The target is the YCII-related domain-containing protein from Dothideomycetes.

Target sequence: MAAKNEWLVLMKDKPNSLEARMKVRPQHLEALKPQVEAGHWVFGGATLNAPASEGKLDIDGSCMLGVADTKEEILARLKKDVYATSGVWDIDNVQIIPFKCAIRKPM

Starting nanobody, the first working design, numbered sequentially like the target: QVQLVESGGGLVQSGDSLRLSCTASGRLSSRADLGWYRQAPGKRRELVADILSGGFIVYADSVKGRFTISRDNTKDTVYLQMNSLKPEDTAVYYCNALDLSTLRSYWGKGTQVTVSS

Predicted starting complex, target first:
Amino acid sequence: MAAKNEWLVLMKDKPNSLEARMKVRPQHLEALKPQVEAGHWVFGGATLNAPASEGKLDIDGSCMLGVADTKEEILARLKKDVYATSGVWDIDNVQIIPFKCAIRKPM
Amino acid sequence: QVQLVESGGGLVQSGDSLRLSCTASGRLSSRADLGWYRQAPGKRRELVADILSGGFIVYADSVKGRFTISRDNTKDTVYLQMNSLKPEDTAVYYCNALDLSTLRSYWGKGTQVTVSS
């Protein structure tokens, strides 16, 4: 019997990775679409060094909430992501934190 | 379904300018991110410039100071002003729209830019 758990992912980008991130971002988001529809990722976005403002978006990484039985399944999923294979994510230092979501509203 | 239509490509001489336009033919969220990519023969597609819905702009290092991206949300149009063109800028230029509300990425069919020395 497989119980599904929730995992909060906090991922830093590697230094000087913004151009690489933007280059492959369309591929990253397209690959996420079927996973979101299947319920494997339930939210995601960029983390910022400061709140967004007009013309400014100081991205420092990603935050996602994933559904999987184990932390190892989450890590394997992250390692296949184009952000991991294209040198955007500092995957070796990812935080994968067990999570119990109480409140989440749609966008 | 969104279709993107590029225009403005052509054959120019080194040092010339061109302005590319890309217009969406369907509903595109004002929260969509727009961009330009290019692919030269035998090379992989590379980023030229992105302009996100909040106005954040990223340029590839190879075009900084020469190219300017802008958008007109009232016309669902993104522009690329290309100044001081070099033979190295020769490529097919593709428009990209990324609609975060649907996680759909749309690509134009491309417009050829050829810069002769």

The structures and the verdicts on binding given here were all computed by structure prediction; none was measured at the bench.

The first candidate carried L to F at position 98, in CDR3, and scored far below the working design. L98 had rested against target R25, but with phenylalanine the model no longer settled on a dependable placement for the nanobody. The larger, rigid ring was probably harder to accommodate than leucine. The working design stayed as it was.

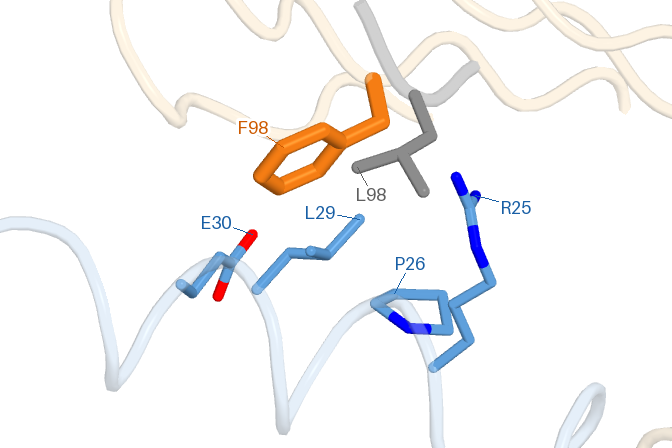
L to F at position 98, with target residues R25, P26, L29 and E30; the old side chain is gray, the new one orange and the target blue. Each close-up shows one of several predicted models, with close polar atoms joined by dashes; the text goes by what most predictions agree on, which may be fewer bonds.

The next candidate combined L to E at position 52, in CDR2, with L to F at position 100, in CDR3. It scored level with the working design. L52 had made only slight contact with target R25 and L57, whereas E52 formed a salt bridge with R25, and F100 sat against target L29. Binder D33 already paired with R25, so a further acid there may have added little. Neither replacement was kept.

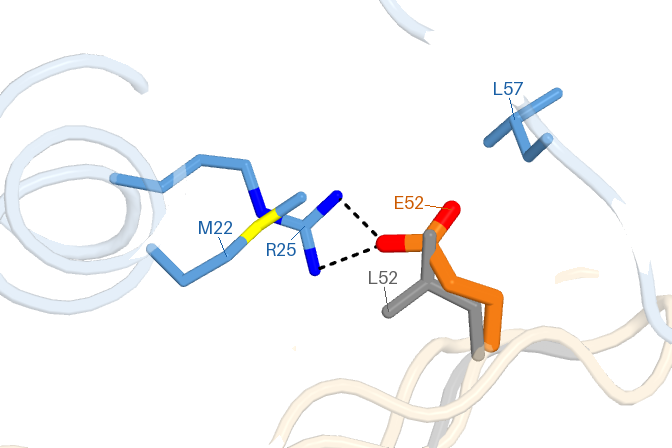
L to E at position 52, with target residues M22, R25 and L57.

Two CDR2 replacements came together in the following candidate, L to Q at position 52 and G to H at position 55, and it scored below the working design. Q52 hydrogen-bonded to the backbone of target M22, and H55 lay against target G55, K56 and L57. However, the whole nanobody shifted. Binder Y37 lost its hydrogen bond to the M22 backbone, L47 left target K23, and G54 lost its backbone pairing with target G55. The new contacts probably did not repay those losses, and the working design was unchanged.

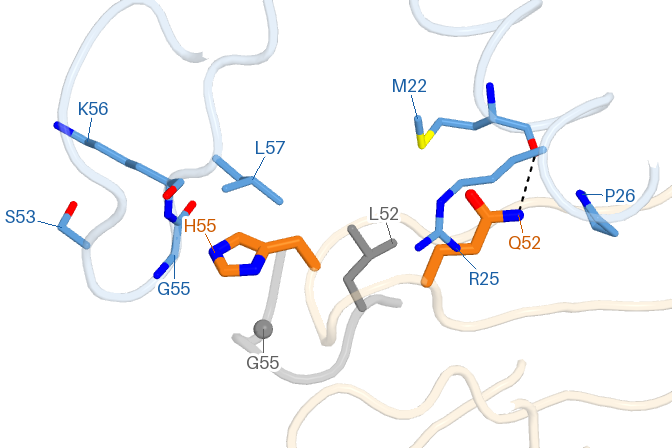
L to Q at position 52 and G to H at position 55, with target residues including M22, R25, G55, K56 and L57.

Another candidate paired G to L at position 55, in CDR2, with N to V at position 96, in CDR3. It scored far below the working design. L55 touched target G55 no more than glycine had, and V96 lost the light contact N96 had made with target P26. The backbone bond between binder G54 and target G55 also went, though binder D50 and L52 gained contact with target M22. These changes do not fully explain so large a drop. Both replacements were dropped.

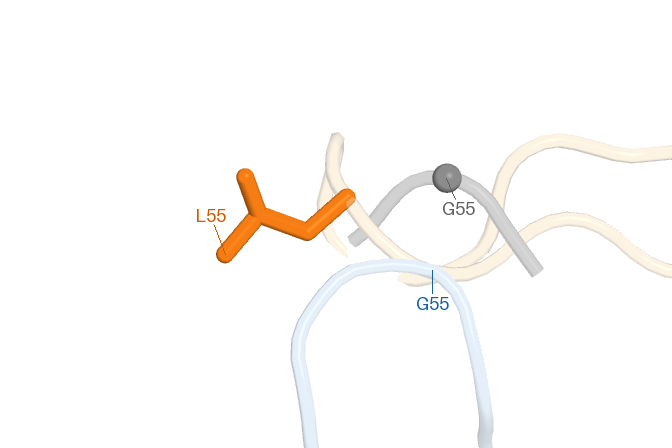
G to L at position 55, with target residue G55.

Y to M at position 59, near the end of CDR2, was tried alone and scored far below the working design. Y59 had only grazed target E19, and the methionine version gave no placement the model could trust. So slight a contact does not account for the size of the fall. Y59 was retained.

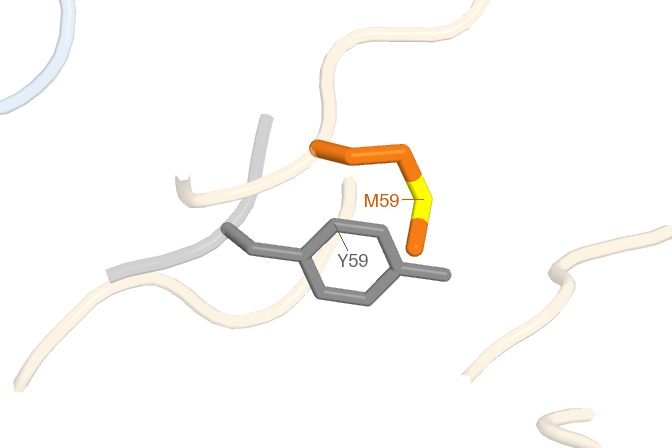
Y to M at position 59, where no target residue is close enough to be drawn.

The candidate with V to M at position 58, in CDR2, and L to D at position 103, in CDR3, scored far below the working design. V58 had covered target L18 and M22, while L103 had sat among target L29, K33 and V36. With both changed, the predicted complex became unreliable. An acid is a poor match for nonpolar L29 and V36, which may have contributed, but the pair was not separated. The working design kept V58 and L103.

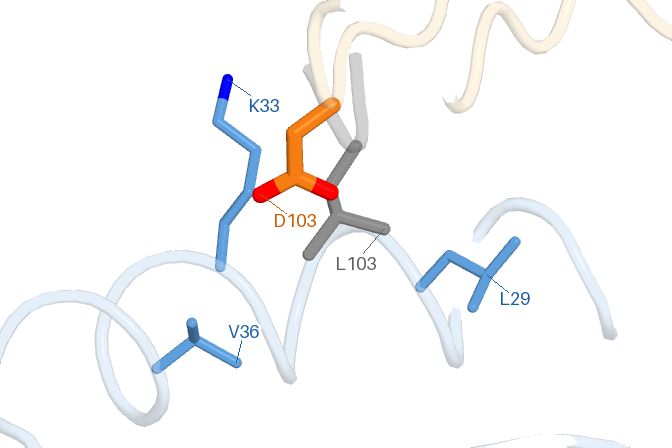
L to D at position 103, with target residues L29, K33 and V36.

G to N at position 54 and F to Q at position 56, both in CDR2, made up the next candidate, which scored far below the working design. G54 had paired backbone to backbone with target G55, and F56 had spread over target L18, G55, K56 and L57. No credible arrangement remained to show what N54 and Q56 did. Replacing an aromatic ring with a polar chain probably cost nonpolar contact, though the share of each replacement is unknown. Neither went forward.

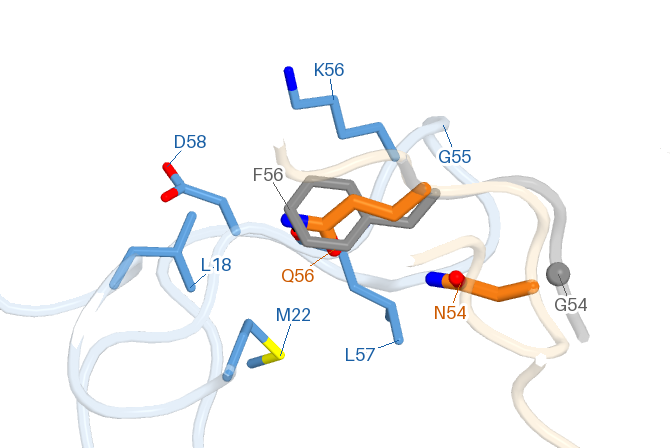
G to N at position 54 and F to Q at position 56, with target residues including L18, M22, G55, K56 and L57.

D to Y at position 33, in CDR1, scored far below the working design. D33 had formed a salt bridge with target R25, and the model could not place the tyrosine version with any assurance. Tyrosine carries no negative charge to pair with the arginine, a likely reason for the drop. D33 stayed.

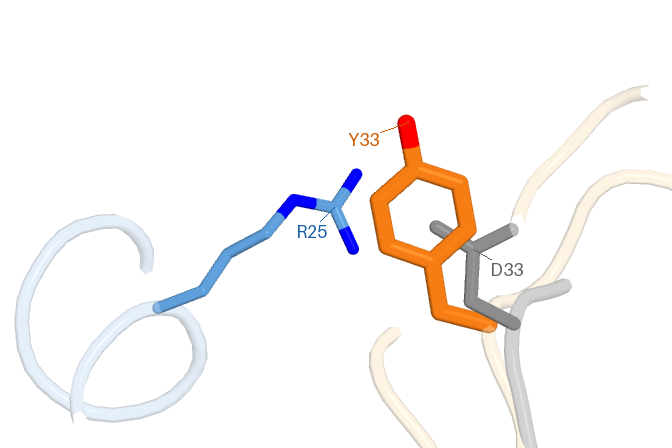
D to Y at position 33, with the variant laid onto the earlier design's pose and target residue R25 shown.

A candidate with Y to H at position 59, in CDR2, and L to W at position 98, in CDR3, scored far below the working design. The originals had lightly touched target E19 and rested on target R25, respectively; the altered nanobody had no well-defined predicted position. Tryptophan is much bulkier than leucine, which may have hurt, but either replacement could have been responsible. Both were discarded.

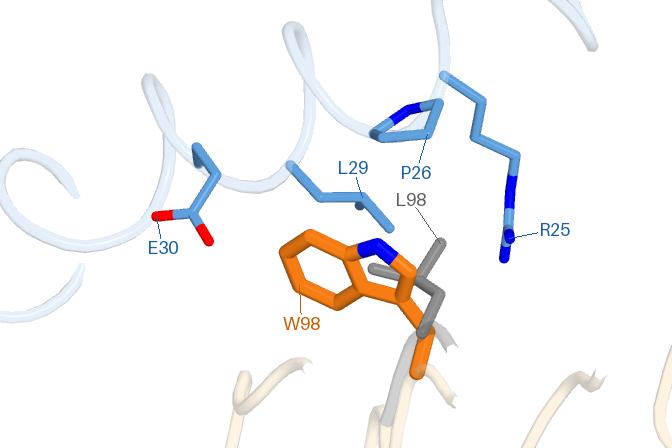
L to W at position 98, with target residues R25, P26, L29 and E30.

L to Y at position 103 and S to H at position 105, both in CDR3, were tried together and scored far below the working design. L103 had filled a mostly nonpolar site formed by target L29, K33 and V36, while S105 had hydrogen-bonded to target E30. The prediction offered no firm binding position for the double replacement. Both new side chains were larger and may have crowded the loop, but their effects cannot be told apart. The working design did not change.

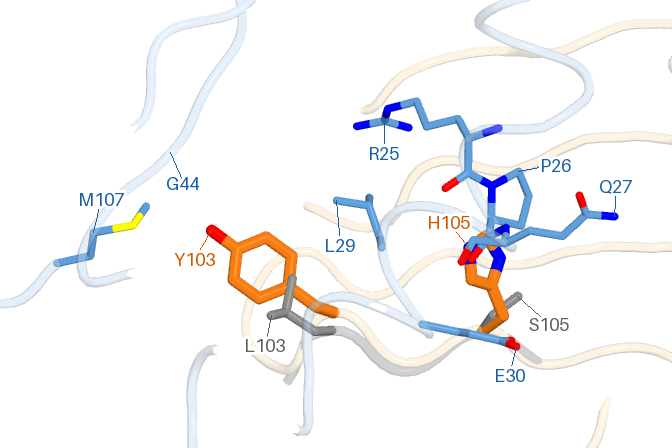
L to Y at position 103 and S to H at position 105, with the variant laid onto the earlier design's pose and target residues including R25, P26, L29 and E30.

L to R at position 103 was then tested by itself, and it scored far below the working design. Leucine's contacts with target L29, K33 and V36 gave way to an uncertain prediction. A charged side chain was probably unsuited to the nonpolar surface of L29 and V36. Leucine was kept.

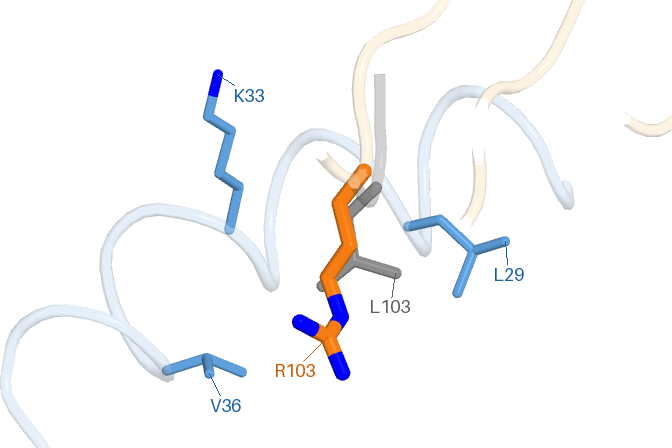
L to R at position 103, with target residues L29, K33 and V36.

Two neighboring CDR3 replacements, T to K at position 102 and L to F at position 103, formed the next candidate, and it scored above the working design. T102 had made a backbone hydrogen bond to target K33, while K102 only brushed that residue. F103 stayed on K33 and V36 but exchanged L29 for target L32, and binder L100 moved onto L29. Keeping a nonpolar side chain at position 103 probably suited this surface, though the gain cannot be assigned to either replacement. Both were carried forward.

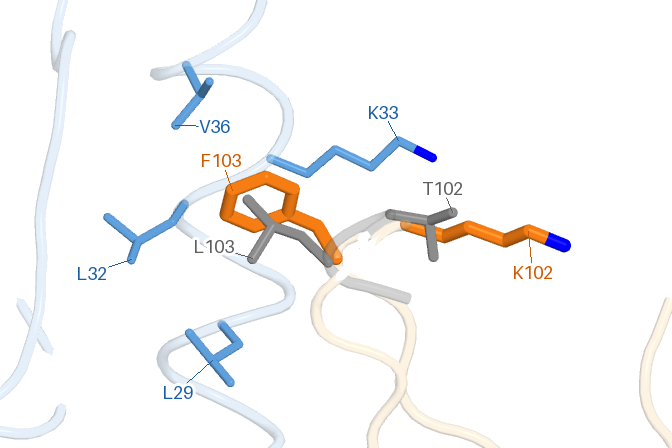
T to K at position 102 and L to F at position 103, with target residues L29, L32, K33 and V36.

On this new working design, L to F at position 98 was tried again in CDR3 and scored below it. L98 now touched target R25, P26 and L29, but F98 kept only L29, and binder L100 lost its own contact with L29. The ring's different size and shape probably fitted this spot less well. L98 remained.

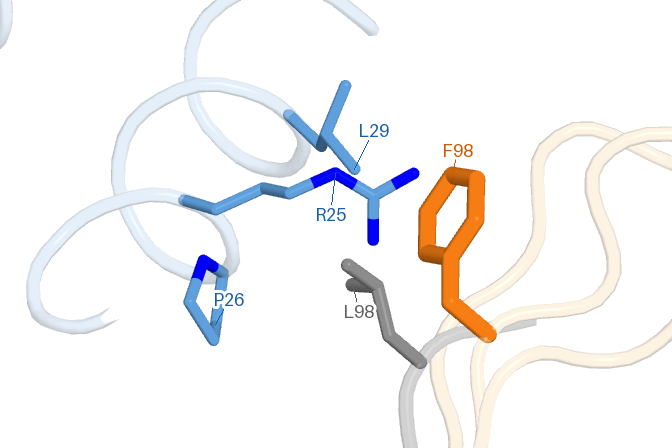
L to F at position 98 in the updated design, with target residues R25, P26 and L29.

V to F at position 58, in CDR2, scored above the working design. V58 had rested on target L18 and M22; F58 held both and reached target E19 as well. Binder Y37 gained a hydrogen bond to the backbone of target K23, although F56 drew away from L18, G55 and K56. The larger nonpolar surface of phenylalanine was the likely benefit. F58 was carried forward.

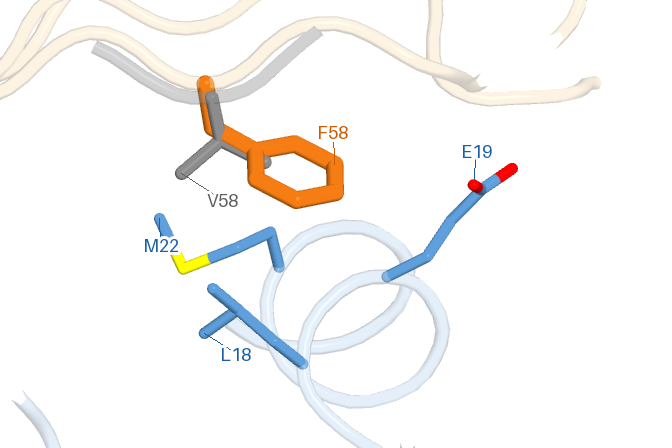
V to F at position 58, with target residues L18, E19 and M22.

The following candidate combined D to Y at position 50, in CDR2, with F to L at position 103, in CDR3, and scored above the working design. Both D50 and Y50 contacted target M22, while L103 traded target L32 for L29 and kept K33 and V36. Binder N96 also came to rest on target P26. An uncharged aromatic ring probably suited M22 better than an acid, but the two effects were not separated. Y50 and L103 both joined the working design.

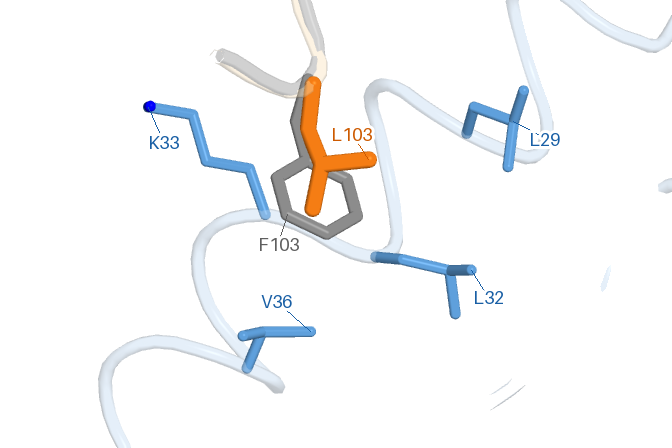
F to L at position 103, with target residues L29, L32, K33 and V36.

F to L at position 58, in CDR2, scored far below the working design. L58 still covered target L18 and M22 but lost E19. Elsewhere, Y37 lost its hydrogen bond to the K23 backbone, Y50 left M22 and N96 left P26, despite new contacts from Y37 and W107 to P26. Leucine's smaller surface was probably part of the cause. F58 was retained.

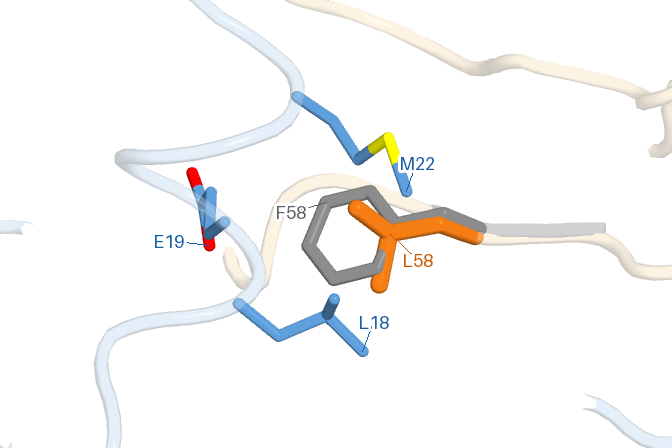
F to L at position 58, with target residues L18, E19 and M22.

S to Y at position 105, in CDR3, scored far below the working design. S105 had bonded to target E30 through both its backbone and its side chain; Y105 lost E30 and lay against target P26 and L29 instead. Binder Y37 also lost its contacts with target K23. Tyrosine's bulk probably disturbed this closely placed part of the loop. Serine stayed.

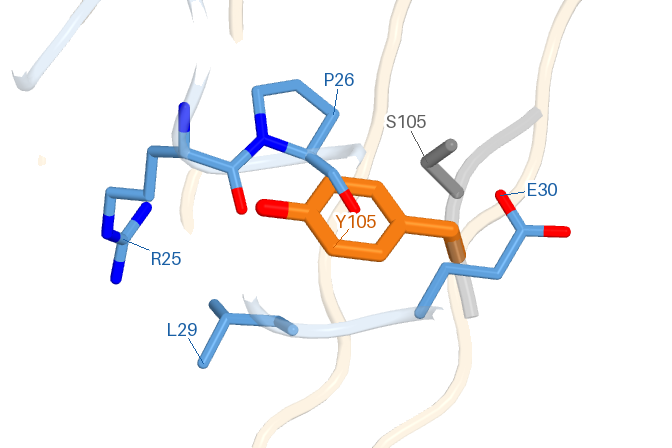
S to Y at position 105, with target residues R25, P26, L29 and E30.

S to A at the same position, 105, scored level with the working design. A105 gave up the side-chain hydrogen bond to target E30 but preserved the backbone bond and the contact with that residue. The serine hydroxyl therefore seemed to add little to predicted binding. With no gain to carry forward, S105 was kept.

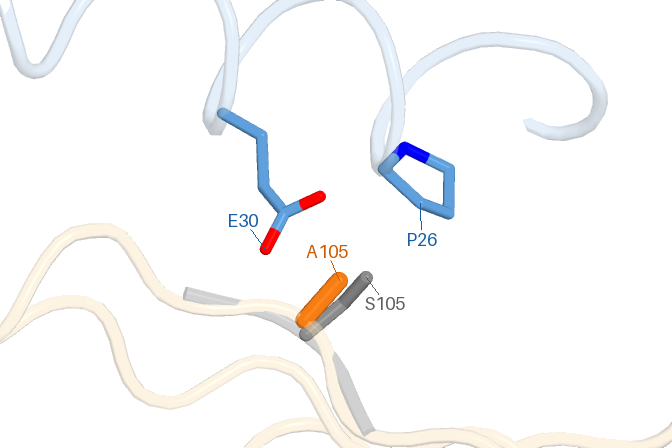
S to A at position 105, with target residues P26 and E30.

R to W at position 31, in CDR1, and G to S at position 54, in CDR2, were tried together and scored below the working design. R31 had barely reached target M107, and W31 found no lasting contact. S54 lost the backbone bond to target G55 and only skimmed E54 and G55. Giving glycine a side chain may have disturbed that close approach, but the two replacements were not tested apart. Neither was adopted.

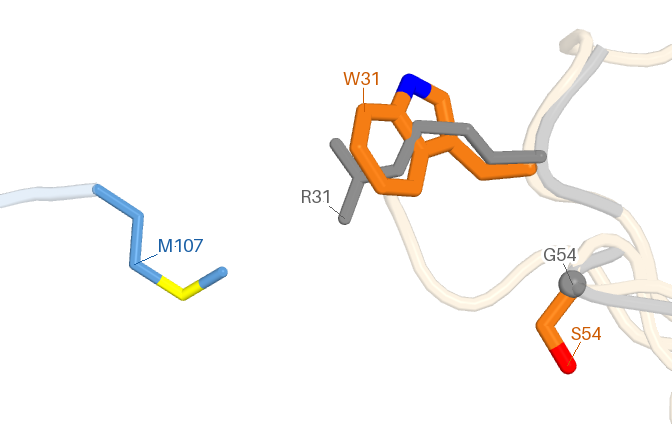
R to W at position 31 and G to S at position 54, with target residue M107.

The best design overall was therefore the one carrying D to Y at position 50, V to F at position 58 and T to K at position 102, with the original leucine back at position 103. It scored far above the starting nanobody, and its predicted interface was confident.

Best design: QVQLVESGGGLVQSGDSLRLSCTASGRLSSRADLGWYRQAPGKRRELVAYILSGGFIFYADSVKGRFTISRDNTKDTVYLQMNSLKPEDTAVYYCNALDLSKLRSYWGKGTQVTVSS

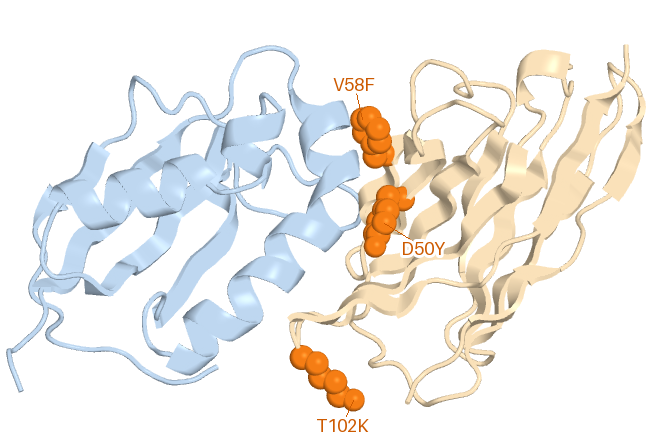
The whole complex, with the target in pale blue, the binder in pale orange and the side chains that differ from the start as orange spheres.

The predictions favored a binder that covers the target's helical surface with nonpolar side chains and adds a few well-placed polar contacts. Position 58 had the clearest preference: phenylalanine over valine or leucine, against L18, E19 and M22. Position 103 called for a nonpolar side chain beside L29, K33 and V36; arginine failed there alone, and aspartate and tyrosine failed in pairs. Leucine and phenylalanine both appeared in improved designs, but were never compared in isolation. At position 98, leucine was favored over phenylalanine, near R25, P26 and L29.

Position 33 favored an acid to pair with R25, though a further acid at position 52 brought no gain. Position 105 wanted a small residue beside E30: serine and alanine were level, while tyrosine fared far worse. G54 seemed worth keeping for its backbone bond to G55, and F56 for its nonpolar contact, but both were changed only alongside other residues. Y59 also appeared important, for reasons the contacts do not show. Tyrosine at position 50 and lysine at position 102 belonged to successful pairs, so their separate value remains open. The predictions advise against charge at position 103, extra bulk at positions 98 and 105, and trading F58 for a smaller side chain.